# Mutating a nanobody against an ArsA HSP20-like domain-containing protein

The target is an ArsA HSP20-like domain-containing protein from Sulfolobaceae.

Target sequence: MPAFRDLDELIKNLIKKEEEKLRRIEEEFEKEFKGFSSPLYSFRETDESYEYLIDMPKANLSTLKVESRPRKLYIACKTKDGKEYRLNITLPEDADPATMDVSKAKWLLKVTIKKRK

Starting nanobody, numbered sequentially rather than by an antibody scheme: QWQLVESGGGLVQAGGSLRLSCTASGFTVSDVFNGWYRQTAGNEREWVALIDKDGSTYYADSVKGRFTISRDNAKNTVYLQMNSLKPEDTAVYYCTALEEGDDDDLPEYWGQGTPVTVSS

Modelled complex:
Amino acid sequence: MPAFRDLDELIKNLIKKEEEKLRRIEEEFEKEFKGFSSPLYSFRETDESYEYLIDMPKANLSTLKVESRPRKLYIACKTKDGKEYRLNITLPEDADPATMDVSKAKWLLKVTIKKRK
Amino acid sequence: QWQLVESGGGLVQAGGSLRLSCTASGFTVSDVFNGWYRQTAGNEREWVALIDKDGSTYYADSVKGRFTISRDNAKNTVYLQMNSLKPEDTAVYYCTALEEGDDDDLPEYWGQGTPVTVSS
Repeated sequence: MPAFRDLDELIKNLIKKEEEKLRRIEEEFEKEFKGFSSPLYSFRETDESYEYLIDMPKANLSTLKVESRPRKLYIACKTKDGKEYRLNITLPEDADPATMDVSKAKWLLKVTIKKRK
Repeated sequence: QWQLVESGGGLVQAGGSLRLSCTASGFTVSDVFNGWYRQTAGNEREWVALIDKDGSTYYADSVKGRFTISRDNAKNTVYLQMNSLKPEDTAVYYCTALEEGDDDDLPEYWGQGTPVTVSS
């Protein structure tokens, strides 16, 4: 009777779903407990590039760190009132991190990354 | 000197539309980043929308698809078209102009704010 095996796989799938929900809840609590803020950002795609506009009110730009790696964009910056922004963005598969361009305007950061040809 | 003057705020029913204007003097709007921020009592200013020098536009998730920022270079004016308004959009709206540059000492330019109230 295949029904017994089907039930076992159904239970395993339900357990996986609950574990993923718990992991998401834990990640949200960890963000709130680490004493940092995730800045608001907007994503835009053009024919040739990916653009990220990141809003970091009160940012102290002398502490800005921007790092691109395959599939990842890391941003960290302290604020003038002692808090910290941290942002981790997963880049699209065809983003070329070696082409990263960073523009600043006070507390605004614009990161442009070209697509691989 | 550099000035920004907002207008167009007011009282509107939920689901309605309103267009805010921000007219600049002393500089050209296409030379800088222009944005809209909003503030409710007891809270920090929240970013809403931005338009950069090349005309690219950016929106906070909370307004994406409902609000549109635009620029009329001939009138040296930046607009925020707000559609499908919700009571949660009630705030004082501020426009800003930000010069691009690495220098933390670049000045900040803000309008005086225009209040928007969305009634249910």

Every structure and binding outcome here is predicted by computation, and none is measured.

## Step 1: G101A

In the G101A variant, predicted recognition of the target is far poorer than in the starting design. Binder G101, in CDR3, makes a backbone-to-backbone hydrogen bond with target K104. With alanine there, the complex cannot be modelled reliably, so the contacts do not reveal why one methyl group costs so much. The starting design remains the incumbent, the best design so far and the base for the next mutation.

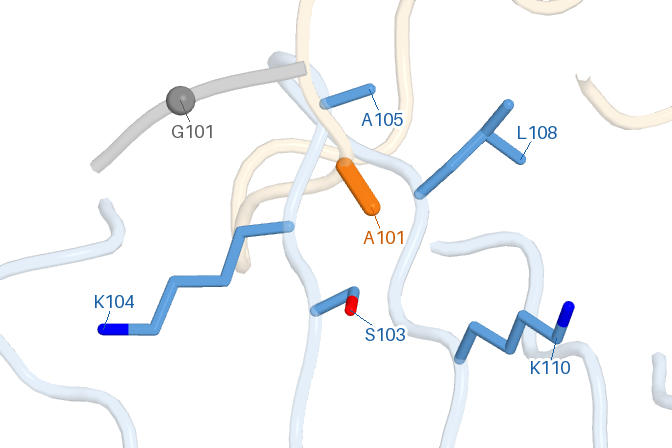
G101A laid onto the earlier pose near target K104 and A105, with the old side chain in gray, the new one in orange and target residues in blue. Only one of the repeated predictions is pictured each time, with dashes for its possible hydrogen bonds; the discussion ignores those that don't recur across predictions.

## Step 2: Y58F and D103S

Relative to the incumbent, Y58F with D103S is predicted to favor complex formation. In CDR2, binder Y58 rests against target S42, R44 and L53 and hydrogen-bonds to E51. Phenylalanine gives up the hydroxyl but packs against all four, while binder S56 picks up a hydrogen bond to E51. The ring therefore appears to matter more than its hydroxyl. Position 103 in CDR3 only grazes target K106 before and after, although its share of the gain cannot be separated out. Both mutations are carried forward.

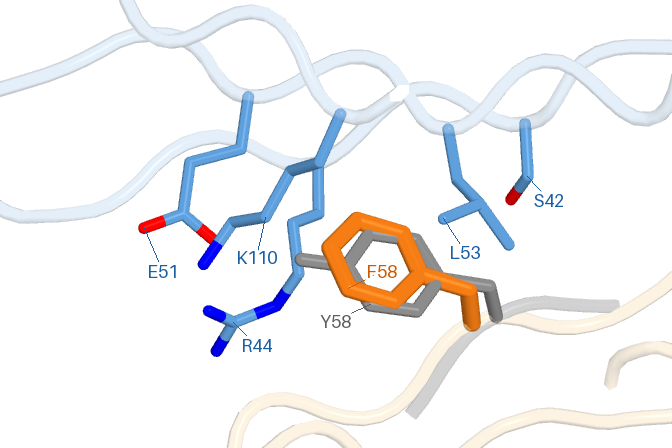
Y58F among target S42, R44, E51 and L53.

## Step 3: F33I and F58L

With F33I and F58L, the modelled interaction is severely undermined. Binder F33 in CDR1 touches target A105, and F58 covers the strand surface around target L53. The variant has no dependable placement on the target. Swapping two flat rings for smaller branched side chains plausibly removes too much packing, and the incumbent stays.

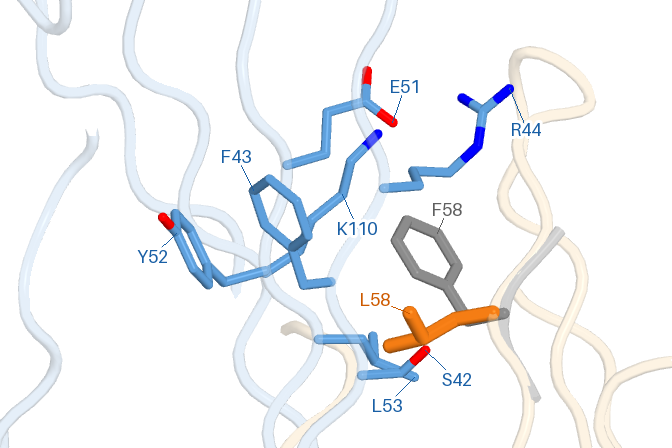
F58L laid onto the earlier pose, beside target S42, R44, E51 and L53.

## Step 4: L50W and E108D

Within the binding region, L50W and E108D are predicted to strongly disfavor binding. In the incumbent, CDR2 residue L50 meets target L53 and L108, while CDR3 residue E108 lies against target K106 and W107. No trustworthy complex emerges for the variant. Tryptophan may be too bulky for the contact among leucines, but the shortened acid could also contribute. Neither mutation is kept.

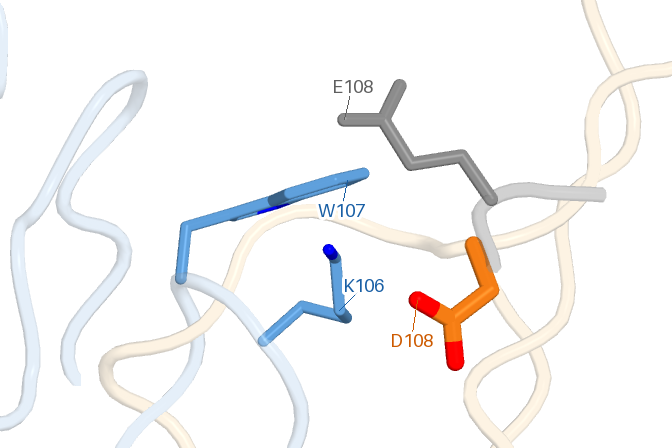
E108D laid onto the earlier pose, next to target K106 and W107.

## Step 5: S56I and F58L

S56I with F58L likely disfavors complex formation, by a large computed margin. In CDR2, isoleucine touches target R44 and E51 but cannot make the hydrogen bonds that serine offers them. Binder L58 still reaches target R44 and L53, yet loses S42 and E51. This second poor result with F58L suggests that leucine covers too little of the patch, though each has a companion mutation. The incumbent is unchanged.

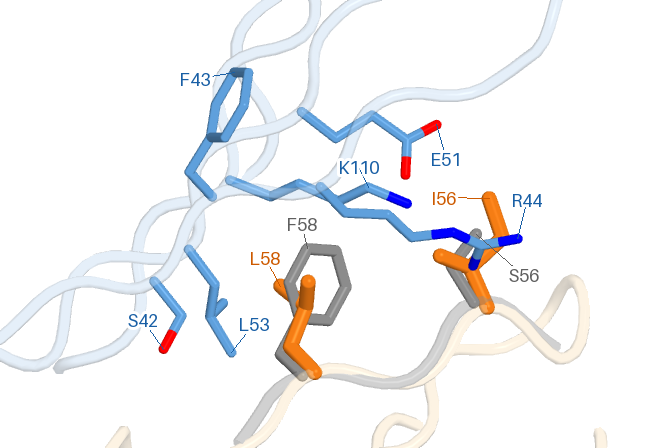
S56I and F58L facing target S42, R44, E51 and L53.

## Step 6: D104T and P107E

The pair D104T and P107E underperforms the incumbent in prediction. Binder D104, in CDR3, lies against target K80 and uses its backbone to hydrogen-bond with target K106. Threonine keeps neither interaction and merely brushes K106. Binder position 107 has little target contact as either residue, but removing proline may loosen the loop. Losing an acid near target lysines is another possible cost. The pair is dropped.

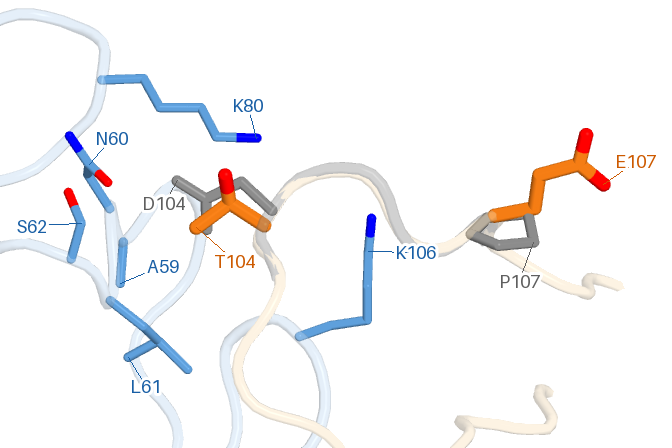
D104T and P107E with target L61, K80 and K106.

## Step 7: S56G

In the S56G variant, predicted recognition of the target improves on the incumbent. The contacts do not explain this. Glycine loses the hydrogen bonds to target R44 and E51 and hardly touches R44, while binder D52 now sits near the like-charged target E51. One possibility is that this part of CDR2 benefits from glycine's small size or backbone freedom. S56G joins the incumbent.

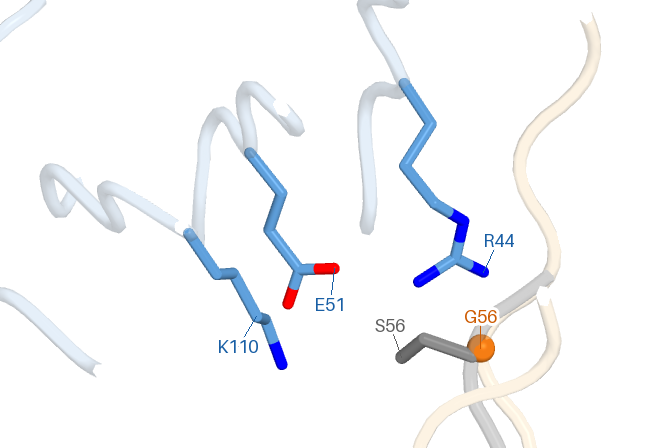
S56G near target R44, E51 and K110.

## Step 8: V32Y and F33W

Compared with the incumbent, V32Y with F33W seems to favor formation of the modelled complex. Where binder F33 packs against target A105 alone, W33 spreads across L53, S103, K104, A105, L108 and K110. The broad indole suits a surface of small residues, leucines and lysine hydrocarbon stems. Binder F58 also gains target K110, while binder L50 loses target L108 and binder E100 loses its hydrogen bond to target S103.

Neighboring CDR1 position 32 has no consistent target contact as either residue. Tryptophan is thus the likelier source of the gain, though it is not tested alone. Both mutations are carried forward.

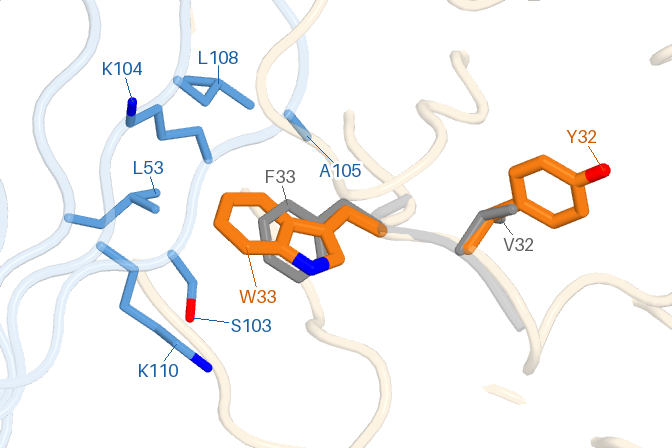
V32Y and F33W, with target L53, A105, L108 and K110.

## Step 9: G101F and D102E

With G101F and D102E, the predicted interaction is undermined. Binder F101 keeps the backbone hydrogen bond to target K104 and adds packing against A105 and K106, so this position can hold a side chain. However, E102 loses the salt bridge that D102 makes with K104, and binder E108 loses its own with K106. The added packing apparently fails to offset these changes along CDR3. The incumbent stands.

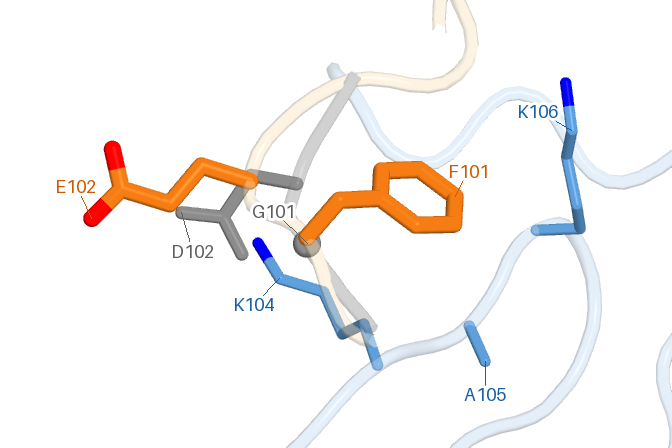
G101F and D102E alongside target K104, A105 and K106.

## Step 10: Y59S and L98W

Y59S in CDR2 and L98W in CDR3 are together expected to disfavor binding sharply. Binder Y59 hydrogen-bonds to target S42 through its backbone, which serine could in principle also do. Binder L98 fits against target K106, W107 and L108, where an indole may be too large. The variant's binding geometry is too uncertain to confirm such crowding, and it is set aside.

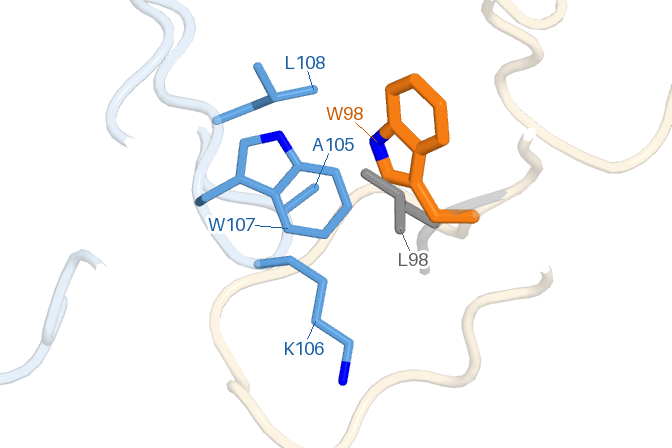
L98W beside target A105, K106, W107 and L108.

## Step 11: F58P

F58P likely disfavors complex formation, and the predicted loss is large. Binder F58 spans target S42, R44, E51, L53 and K110, whereas proline touches only L53. Proline also removes a backbone NH and may distort the binder's strand. A new salt bridge from binder D54 to target K110 does not compensate. This single mutation shows that position 58 is sensitive, and F58 stays.

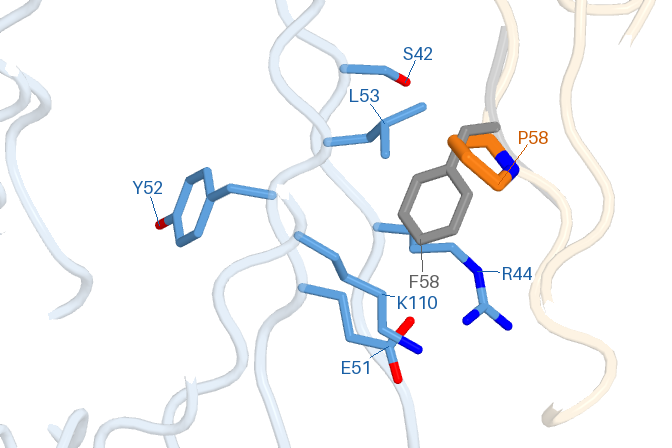
F58P opposite target S42, R44, E51, L53 and K110.

## Step 12: E99L and E108Q

The pair E99L and E108Q roughly matches the incumbent in predicted binding. Binder position 99 in CDR3 only skims the target as either residue. Binder Q108 loses the salt bridge to target K106 but still packs against K106 and W107, which suggests that the charge is dispensable here. With no clear gain, the incumbent is retained.

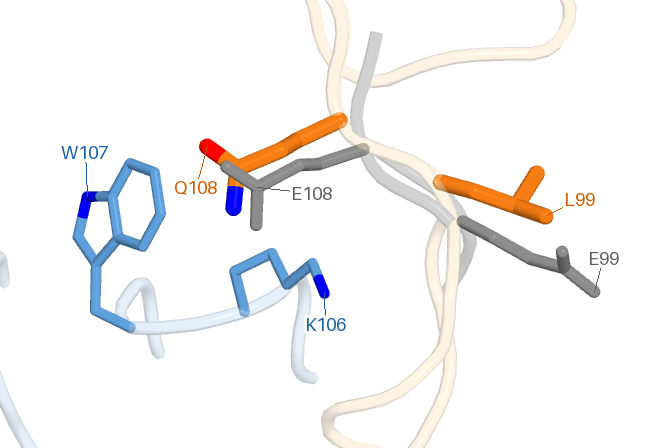
E99L and E108Q with target K106 and W107.

## Step 13: W33Q and T57L

In the variant with W33Q and T57L, computed recognition of the target is far poorer than in the incumbent. Binder T57 in CDR2 makes only glancing contact with target R44, while W33 covers the broad patch around target A105 and L108. No convincing bound arrangement is found. Replacing the indole with a flexible polar side chain is the more plausible cause, and neither mutation is kept.

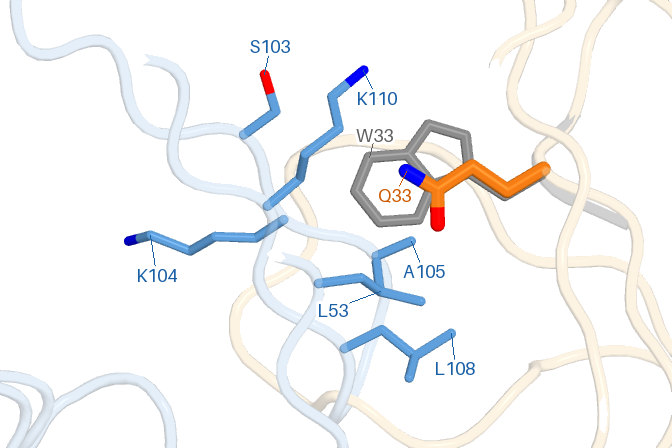
W33Q laid onto the earlier pose, by target L53, A105, L108 and K110.

## Step 14: G56Y

Relative to the incumbent, G56Y is predicted to disfavor complex formation. Tyrosine packs against target R44, and the close approach of binder D52 to target E51 disappears. Both changes look helpful, so the contacts again fail to account for an outcome at position 56. The result fits a local preference for glycine, which remains in the incumbent.

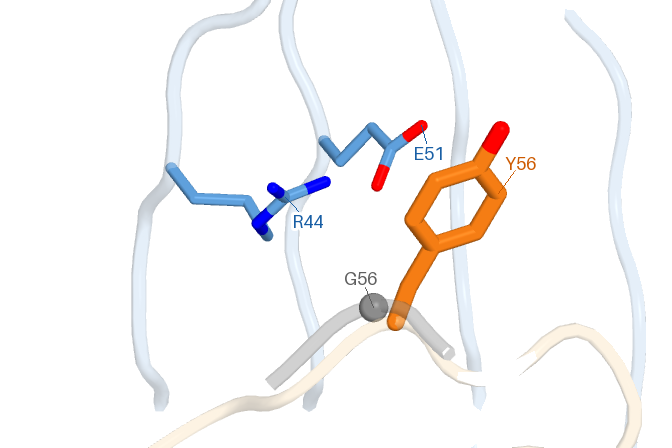
G56Y next to target R44 and E51.

## Step 15: F58L and E100S

With F58L and E100S, the modelled interaction is greatly weakened. Binder L58 holds on to target S42, R44 and L53 but falls short of E51 and K110. Position 100 in CDR3 is peripheral before and after, and a new hydrogen bond from binder K64 to target S42 brings no rescue. Three different pairings with F58L have now fared very poorly, which implicates the missing ring without isolating it. The incumbent holds.

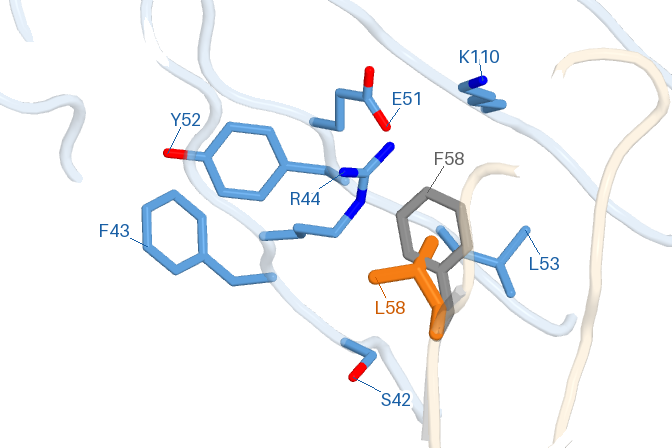
F58L amid target S42, R44, E51, L53 and K110.

## Step 16: G56Y and L98F

Within the binding loops, G56Y and L98F heavily disfavor predicted binding. Binder Y56 again leans on target R44. Binder F98 keeps leucine's contacts with target K106, W107 and L108 and adds A105. The loss is greater than with G56Y alone, so L98F appears to carry its own cost despite touching more of the target. As in step 10, an aromatic ring may fit this site poorly. Both mutations are discarded.

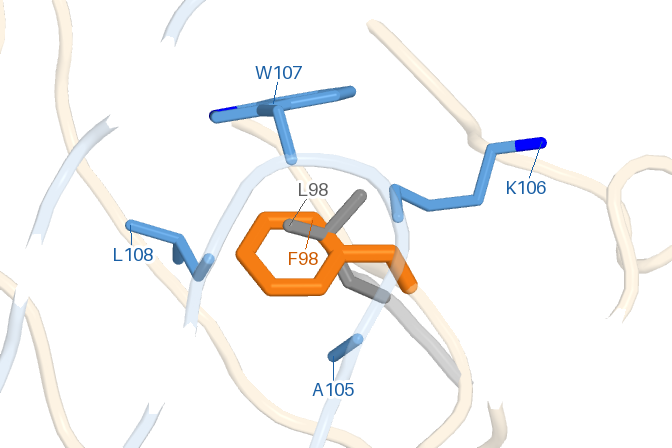
L98F against target A105, K106, W107 and L108.

## Step 17: W33L and L50I

W33L with L50I likely disfavors formation of the predicted complex. Binder L33 scarcely reaches target A105 and L108, leaving most of tryptophan's patch uncovered. Binder I50 keeps target L53 and adds L108, apparently too little to make up the difference. Binder F58 also loses target K110, and binder L98 loses target K106. The incumbent is unchanged.

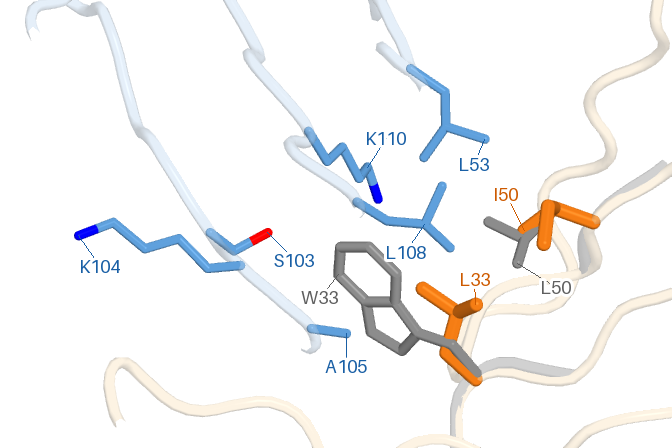
W33L and L50I facing target L53, A105, L108 and K110.

## Step 18: W33L and E108D

The pair W33L and E108D is computed to underperform the incumbent. Binder D108 preserves both the packing against target K106 and W107 and the salt bridge to K106. Binder L33 only grazes target A105, and binder F58 and L98 again lose target K110 and K106, respectively. The repeated pattern points to the missing indole as the probable cause. Neither mutation is adopted.

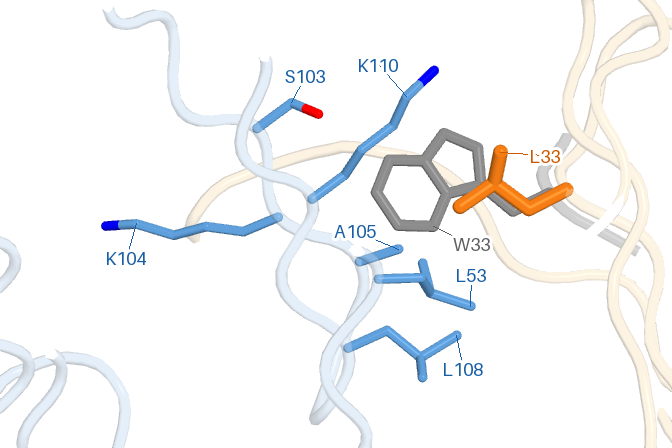
W33L near target L53, S103, A105 and L108.

## What the predictions favor against this target

The best design is the one from step 8. It carries V32Y, F33W, S56G, Y58F and D103S, has a confidently modelled interface, and is predicted to bind far better than the start.

Final nanobody: QWQLVESGGGLVQAGGSLRLSCTASGFTVSDYWNGWYRQTAGNEREWVALIDKDGGTFYADSVKGRFTISRDNAKNTVYLQMNSLKPEDTAVYYCTALEEGDSDDLPEYWGQGTPVTVSS

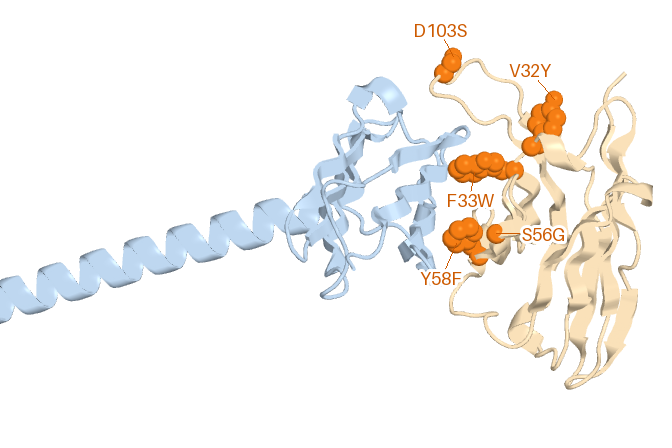
The whole final complex, with the target in pale blue, the binder in pale orange and the side chains that differ from the start as orange spheres.

The predictions favor broad aromatic cover of the target's strands: tryptophan at binder position 33 over target A105 and L108, and phenylalanine at 58 across target S42, R44, E51 and L53. Leucine suits binder position 98, against target K106, W107 and L108. Glycine is the best residue tried at 56, although it makes almost no contact.

Around this core, the binder makes backbone hydrogen bonds from Y59 to target S42, from G101 to target K104, and from D104 and L106 to target K106. Binder acids E44, D52, D102 and E108 pair with target K58, K110, K104 and K106, respectively, though the last charge seems optional. Framework residues Y37, W47 and W110 add contacts around target D55 and W107, but are untested by mutation.

The predictions argue against smaller nonaromatic side chains at binder positions 33 and 58, bulk at 56, aromatics at 98 and alanine at 101. They also caution against tryptophan at 50 and against disturbing D102 or D104, although that evidence comes only from paired mutations.